# Designing a minibinder against a phage protein

The target is a viral protein listed as Phage protein, possibly just one domain of it.

Target sequence: MNIIHEHGRYSMVSAGEHQNVIAWYFCIDGHRKFGYGTKECPTLETAIRDYRKGLESDIKHSKERVAYHSERDKMLTQELKELEKDYENV

Starting binder sequence: SKEEERVKLIFKFFQKNANKITALVKGISKEEAVNIGFVGVAYGIEDGLSEDEIVEDIVNSIKPRYSDVDPDILRALIKSLVKELFKLLQ

Predicted complex (target, then binder):
Amino acid sequence: MNIIHEHGRYSMVSAGEHQNVIAWYFCIDGHRKFGYGTKECPTLETAIRDYRKGLESDIKHSKERVAYHSERDKMLTQELKELEKDYENV
Amino acid sequence: SKEEERVKLIFKFFQKNANKITALVKGISKEEAVNIGFVGVAYGIEDGLSEDEIVEDIVNSIKPRYSDVDPDILRALIKSLVKELFKLLQ
């Protein structure tokens, strides 16, 4: 792969060409993070912004799942308490 | 060659199935969906990535610019497409 842009740990590389498909990868420390199928290679600034947006989206989704499981835990705990009360009266 | 035929099949597969991606991901073009899917699978195979690693690479290439899509729904769609494609590649 050929380096197109590079600054510190961050780079954009050409992933090669198959049947006129153009591919670009954003890399950190030489490790691929994600690719672009765009006609032109994005700038490092664009790729870093997109990486940040992806991280922010992942954090938001993770927080939503934590909230979901927390609420589910409360609901199941309450159901168990109600079952235990009913069992004592049986 | 065997690799050239595989590459053509992957590209044609995403050409046929890109509408499933564009229906889910608001704002992505068919051309971009095809290129991201193709790049993810073709270069993932060359790099020795597992099927699941390829799925995550494609998901991560879409999420940063199309953050309104639910990443779990997107992952399920991409996993279904990649699984179908790998059956065709056998």

All structures and binding effects here are computed predictions, not measurements.

## The binder's first three helices

Trial 1 puts p.Asn19Gly, p.Glu31Lys and p.Arg65Gln into binder helices 1, 2 and 3, respectively. The starting template has no reliable placement on the target, so the old residues have no assignable partners. The variant is predicted to bind worse. It also lacks a dependable pose, leaving no contacts to explain the result.

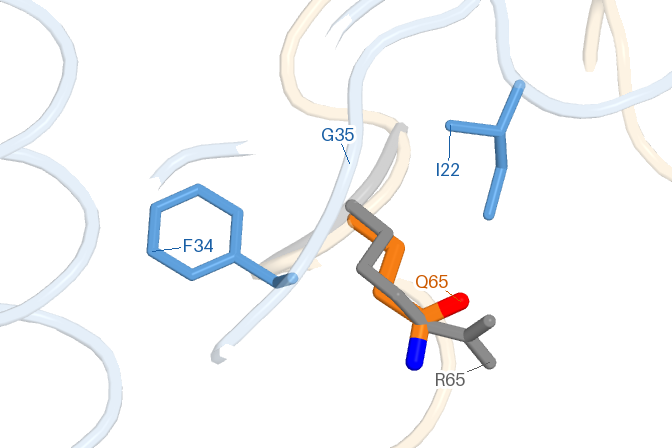
Binder mutation p.Arg65Gln, with the old binder overlaid on the new pose, shows the old side chain in gray, the new in orange, and target Ile22, Phe34 and Gly35 in blue. Throughout, dashed lines are the polar contacts of just the one model drawn; the discussion ignores those that don't recur across predictions.

Trial 2 returns to that unplaced template with p.Val7Ala in helix 1, p.Tyr43Phe in helix 2 and p.Pro64Val in helix 3. The combination is predicted to bind better and becomes the template. An interface now appears: binder Ala7 meets target His18, Phe43 lies across target Ala15, Gly16, Glu17, His18 and Ala23, and Val64 touches target Phe34 and Asp50. Losing a hydroxyl may suit the small target residues under the ring, and removing proline may steady helix 3, but no mutation can take individual credit.

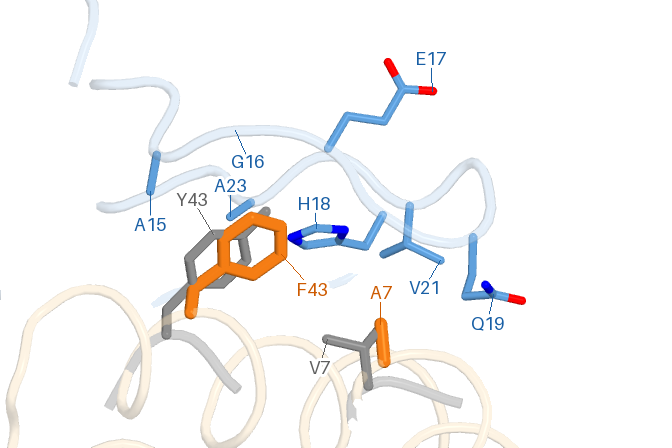
Binder mutations p.Tyr43Phe and p.Val7Ala are shown with target Ala15 through Gln19, Val21 and Ala23.

Trial 3 combines p.Val39His and p.Phe43Trp in helix 2 with p.Arg65Tyr in helix 3. Binder Val39 rests on target Ala23 and Tyr25, Phe43 covers the patch just described, and Arg65 touches target Asp50. Predicted binding is far worse. No convincing pose survives, perhaps because the larger rings crowd the target's strands, though the loss of arginine could also be responsible.

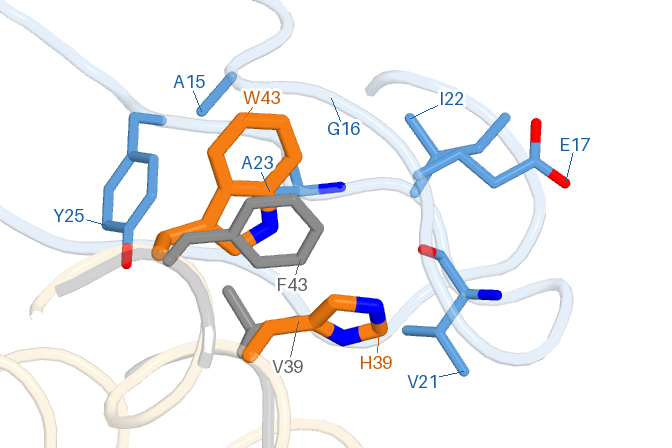
Binder mutations p.Phe43Trp and p.Val39His, overlaid on the template's pose, appear near target Ala15, Val21, Ala23 and Tyr25.

## Helix 3 and neighboring contacts

Trial 4 makes only p.Val64Ala, shortening the binder side chain that touches target Phe34 and Asp50. This is predicted to be deleterious. Alanine keeps both partners, but binder Asp47 loses contact with target Arg32. A lone methyl group probably fills the space less well.

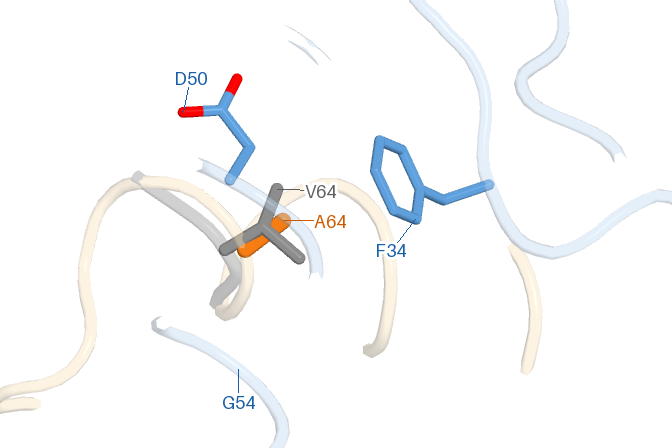
Binder mutation p.Val64Ala is shown beside target Phe34, Asp50 and Gly54.

Trial 5 brings together p.Lys8Glu in helix 1 and p.Asn60Phe and p.Ser61Thr in helix 3. Binder Lys8 leans on target Gln19, Asn60 grazes target Lys33 and Phe34, and Ser61 hydrogen bonds to the backbone of target Gly35. The variant is predicted to bind worse. Glu8 gains a hydrogen bond to target Gln19, and Phe60 reaches target Phe34, Tyr51, Gly54 and Asp58. However, Thr61 loses the backbone bond, binder Glu46 loses its hydrogen bond to target His18, and binder Asp47 leaves target Arg32. The added packing seemingly cannot repay those losses.

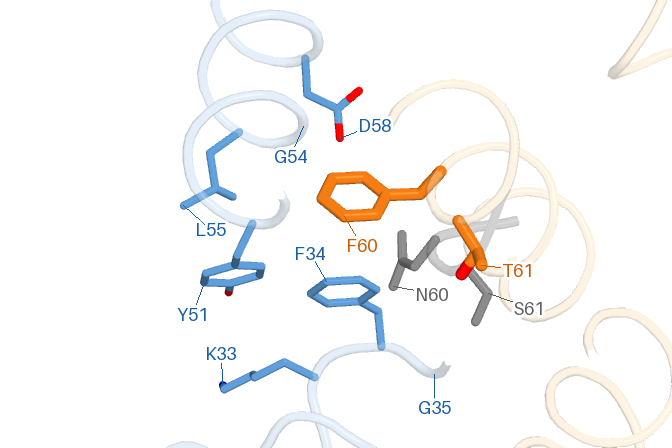
Binder mutations p.Asn60Phe and p.Ser61Thr are drawn with target Phe34, Gly35, Tyr51, Gly54 and Asp58.

Trial 6 tests p.Val64Thr at the binder's contact with target Phe34 and Asp50. Binding is predicted to be worse, and the pose becomes uncertain. Threonine is nearly valine's shape, so its hydroxyl may be poorly accommodated, although no reliable contacts confirm this.

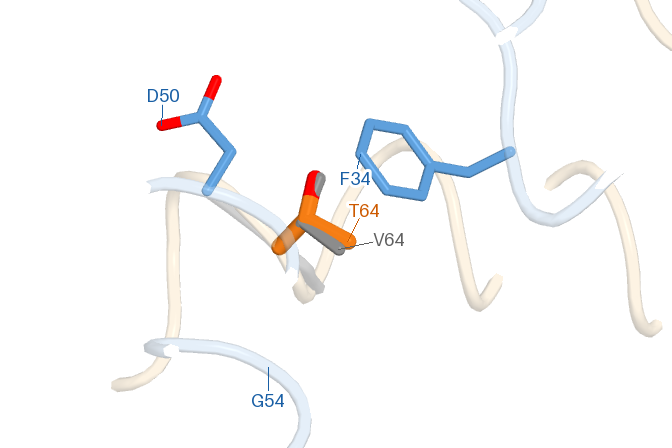
Binder mutation p.Val64Thr appears with target Phe34, Asp50 and Gly54.

## Around the target's strands

Trial 7 pairs p.Glu4Tyr in helix 1 with p.Phe43Gln. Binder Glu4 hydrogen bonds to target His18 and Gln19, while Phe43 spans target Ala15 through His18 and Ala23. The pair is predicted to be deleterious. Tyr4 merely rests on target Gln19, and Gln43 touches target Ala15 and Tyr25 while hydrogen bonding to His18. Other contacts shift, with binder Ala7, Phe11 and Asp47 losing theirs and Val39, Ala42 and Ser67 gaining some. Giving up either the flat ring or the glutamate's hydrogen bonds could explain the decline.

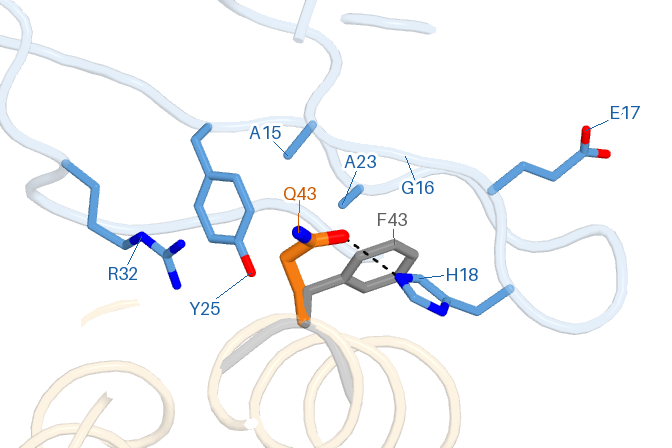
Binder mutation p.Phe43Gln is shown near target Ala15, His18, Ala23 and Tyr25.

Trial 8 introduces p.Glu31Lys, p.Val39Lys and p.Arg65Gln. Binder Glu31 just brushes target Lys39, Val39 sits on target Ala23 and Tyr25, and Arg65 meets target Asp50. The result is predicted to bind far worse, with no trustworthy pose. Placing a charge on a nonpolar strand surface is one plausible cause, but the other two mutations also alter charge near the target.

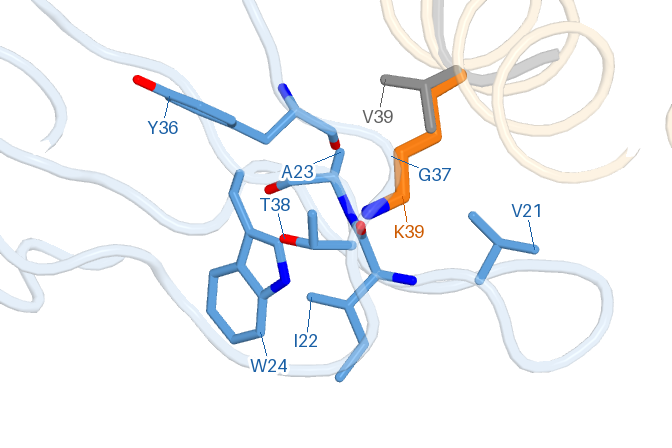
Binder mutation p.Val39Lys, overlaid on the template's pose, is drawn with target Val21, Ala23 and Tyr36.

## Helix 3 and the flanking positions

Trial 9 makes p.Lys8Tyr, p.Arg65Val and, in a loop, p.Asp70Leu. The original binder residues contact target Gln19, Asp50 and, faintly, His61, respectively. Together the mutations are predicted to be strongly deleterious. The binder can no longer be placed with confidence, so the cause is unclear, though Arg65 is again among the residues removed.

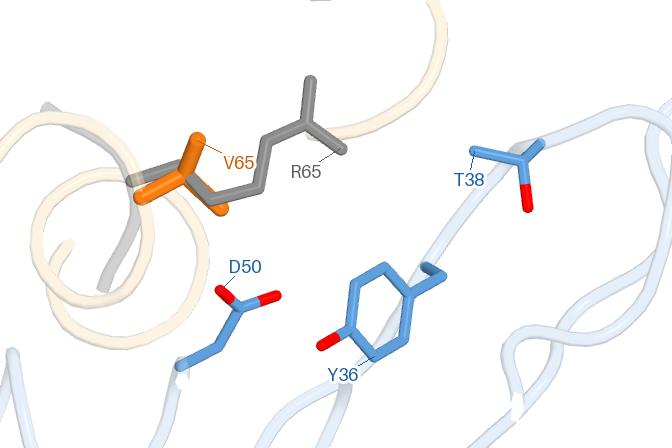
Binder mutation p.Arg65Val appears beside target Tyr36, Thr38 and Asp50.

Trial 10 is p.Asp57Phe alone, replacing a helix 3 residue that hydrogen bonds to target Tyr25. It is predicted to bind far better and becomes the template. Binder Phe57 nestles against target Tyr25, Arg32, Phe34 and Gly35. This strand surface offers aromatic rings, an arginine's long side chain and a glycine that leaves room. Covering it with a nonpolar ring is probably worth more than one hydrogen bond from a carboxylate that is costly to bury.

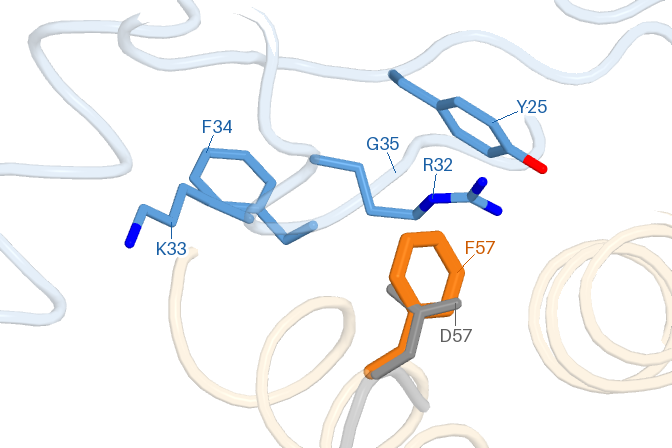
Binder mutation p.Asp57Phe is shown with target Tyr25, Arg32, Phe34 and Gly35.

## Helix 2 and the ends of the interface

Trial 11 combines p.Glu4Val, p.Asp47Glu in helix 2 and p.Pro71Ile in helix 4. Binder Glu4 hydrogen bonds to target His18 and Gln19, Asp47 now forms a salt bridge with target Arg32, and Pro71 rests on target His61. The prediction is for far worse binding. Glu47 preserves the bridge, but Val4 and Ile71 only skim the target, and binder Ala7, Lys8 and Phe11 lose their contacts. Helix 1 seems to lift away, plausibly because valine cannot replace the glutamate's hydrogen bonds.

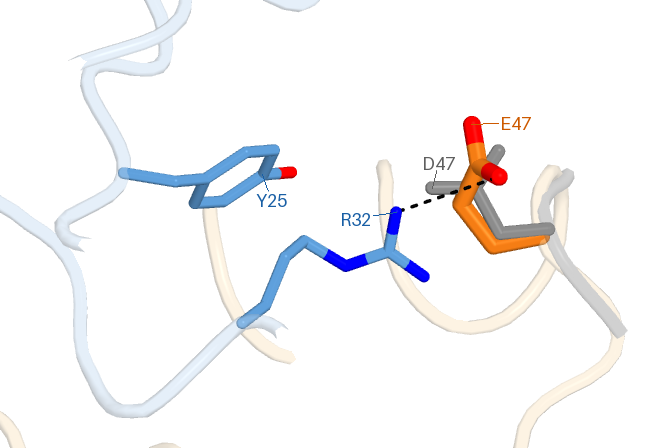
Binder mutation p.Asp47Glu is drawn near target Tyr25 and Arg32.

Trial 12 tries p.Ala42Val at a helix 2 position with no consistent target partner. The mutation is predicted to be neutral and is not kept. Binder Val42 reaches target His18 while binder Phe11 loses target Gln19, so the gain and loss may cancel.

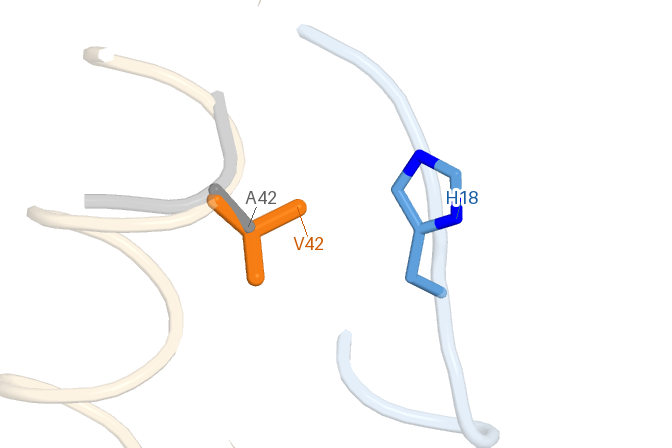
Binder mutation p.Ala42Val appears beside target His18.

## The end of helix 3 and its supporting contacts

Trial 13 makes p.Tyr66His in a binder loop, where tyrosine has no lasting contact with the target. Predicted binding is essentially unchanged, and the template stays. Histidine finds no steady partner either, which likely explains the tolerance. The backbone of binder Ser67 gains a hydrogen bond to target Ser57 without evident benefit.

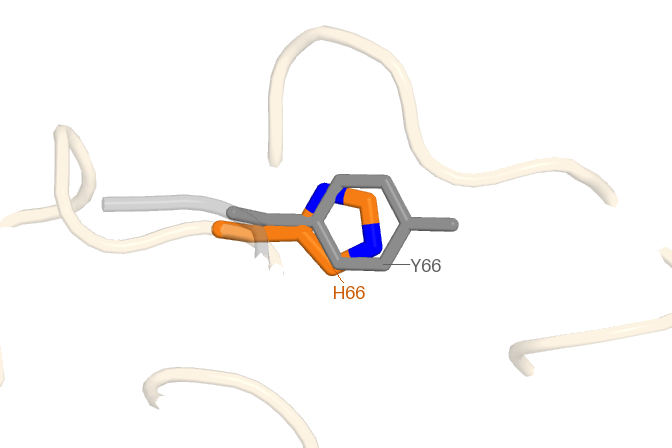
Binder mutation p.Tyr66His is shown with no target residue near enough to draw.

Trial 14 isolates p.Arg65Tyr, where binder Arg65 lies against target Tyr36 and Asp50. This variant is predicted to bind far worse. Tyrosine retains target Tyr36 but loses Asp50, and binder Glu4 loses its hydrogen bond to target Gln19. Arginine's reach and positive charge probably suit a site with both a ring and an acid, which fits the losses in every earlier variant that replaces it.

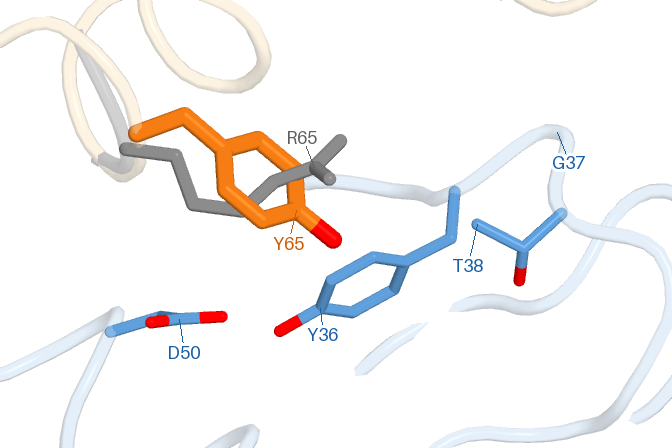
Binder mutation p.Arg65Tyr is drawn with target Tyr36, Gly37, Thr38 and Asp50.

Trial 15 groups p.Ala7Val, p.Lys8Met and p.Val64Thr. Binder Ala7 touches target His18, Lys8 touches target Gln19, and Val64 touches target Phe34 and Asp50. The set is predicted to be strongly deleterious. Each replacement keeps those partners, yet binder Glu4 loses both hydrogen bonds. The helix 1 changes may displace it, and Thr64, already unfavorable alone, may add to the cost.

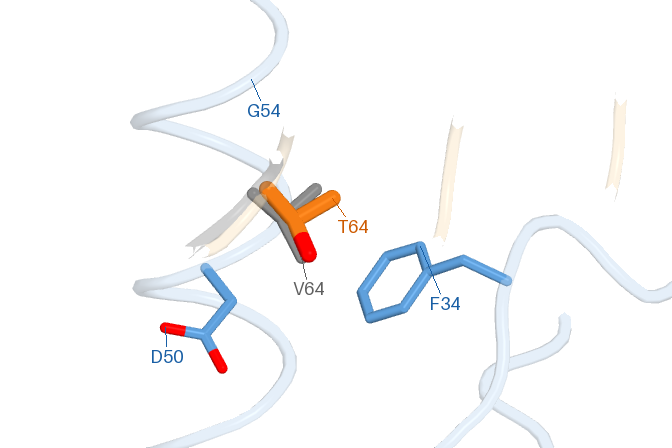
Binder mutation p.Val64Thr appears near target Phe34, Asp50 and Gly54.

## Across the center of the interface

Trial 16 applies p.Asp47Ala, p.Asn60Met and p.Ser61Gln. Binder Asp47 bridges to target Arg32, Asn60 grazes target Lys33 and Phe34, and Ser61 bonds to the backbone of target Gly35. Far worse binding is predicted, and no dependable pose remains. Alanine cannot form the salt bridge and glutamine may be too long for serine's place, but their effects cannot be separated.

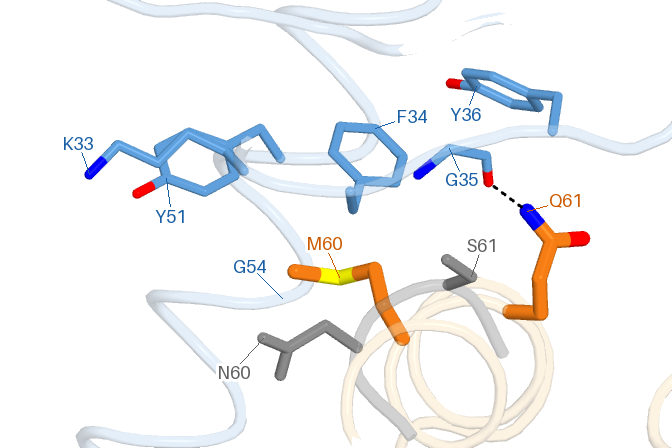
Binder mutations p.Ser61Gln and p.Asn60Met are shown with target Lys33, Phe34, Gly35 and Tyr36.

Trial 17 couples p.Phe11Leu in helix 1 with p.Val64Asn. Binder Phe11 contacts target Gln19 and Val21, while Val64 contacts target Phe34 and Asp50. The pair is predicted to be beneficial and becomes the template. Leu11 keeps only target Gln19, Asn64 keeps both partners, and binder Ala7 leaves target His18. These contacts do not explain the gain, and either mutation could be responsible. Position 64 evidently need not be nonpolar, despite the threonine results.

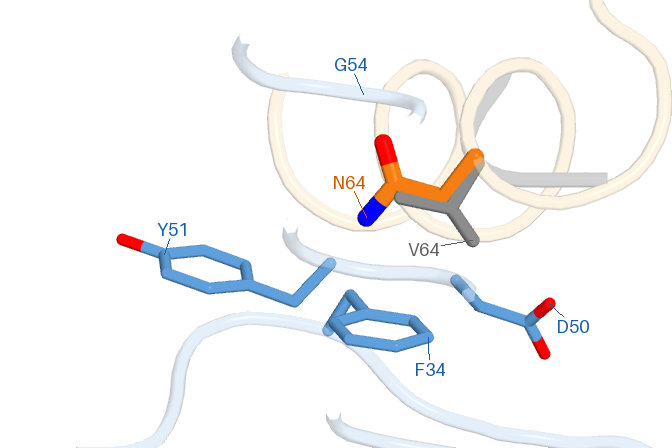
Binder mutation p.Val64Asn is drawn beside target Phe34, Asp50, Tyr51 and Gly54.

Trial 18 makes p.Asp47Ile and p.Ser61Val, replacing the binder's salt bridge partner for target Arg32 and its hydrogen bond partner for target Gly35. The variant is predicted to bind far worse and has no reliable pose. Neither nonpolar side chain can make the original interaction, suggesting that at least one of them matters.

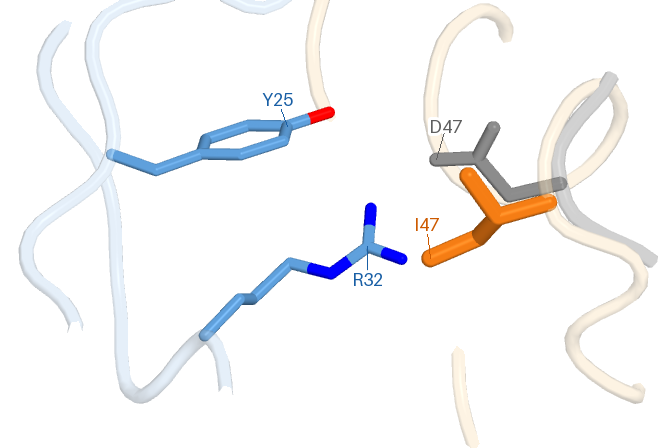
Binder mutation p.Asp47Ile, overlaid on the template's pose, appears with target Tyr25 and Arg32.

## What the target wants from a binder

The best design comes from trial 17 and carries p.Val7Ala, p.Phe11Leu, p.Tyr43Phe, p.Asp57Phe and p.Pro64Asn relative to the start. It has a confidently modelled interface and is predicted to bind far better than the starting binder.

Final binder sequence: SKEEERAKLILKFFQKNANKITALVKGISKEEAVNIGFVGVAFGIEDGLSEDEIVEFIVNSIKNRYSDVDPDILRALIKSLVKELFKLLQ

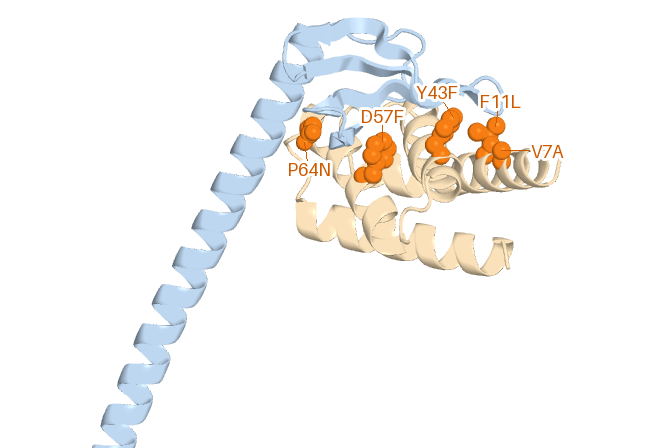
The final complex shows the target in pale blue and the binder in pale orange, with orange spheres marking side chains that differ from the start.

The predictions favor nonpolar cover for the target's strands. The clearest case is binder Phe57 on target Tyr25, Arg32, Phe34 and Gly35. Binder Phe43 and compact Val39 extend that cover toward target Ala15 and Ala23, although neither is tested alone. Binder Asn35 and Phe38 also contact target Val21, but are never varied.

Around this core, the predictions favor specific polar partners, most directly binder Arg65 beside target Tyr36 and Asp50. Combined mutations also support Glu4 for target His18 and Gln19, an acid at binder position 47 for target Arg32, and small Ser61 for the backbone of target Gly35. Untested binder Glu46, Lys63 and Asp72 add polar links to target His18, Asp58 and His61, respectively.

At binder position 64, the predictions favor valine over alanine or threonine, and accept asparagine alongside Leu11. They argue against replacing Arg65 and, less directly, against bulky or charged residues at binder position 39 and against trading established hydrogen bonds or salt bridges for extra nonpolar contact.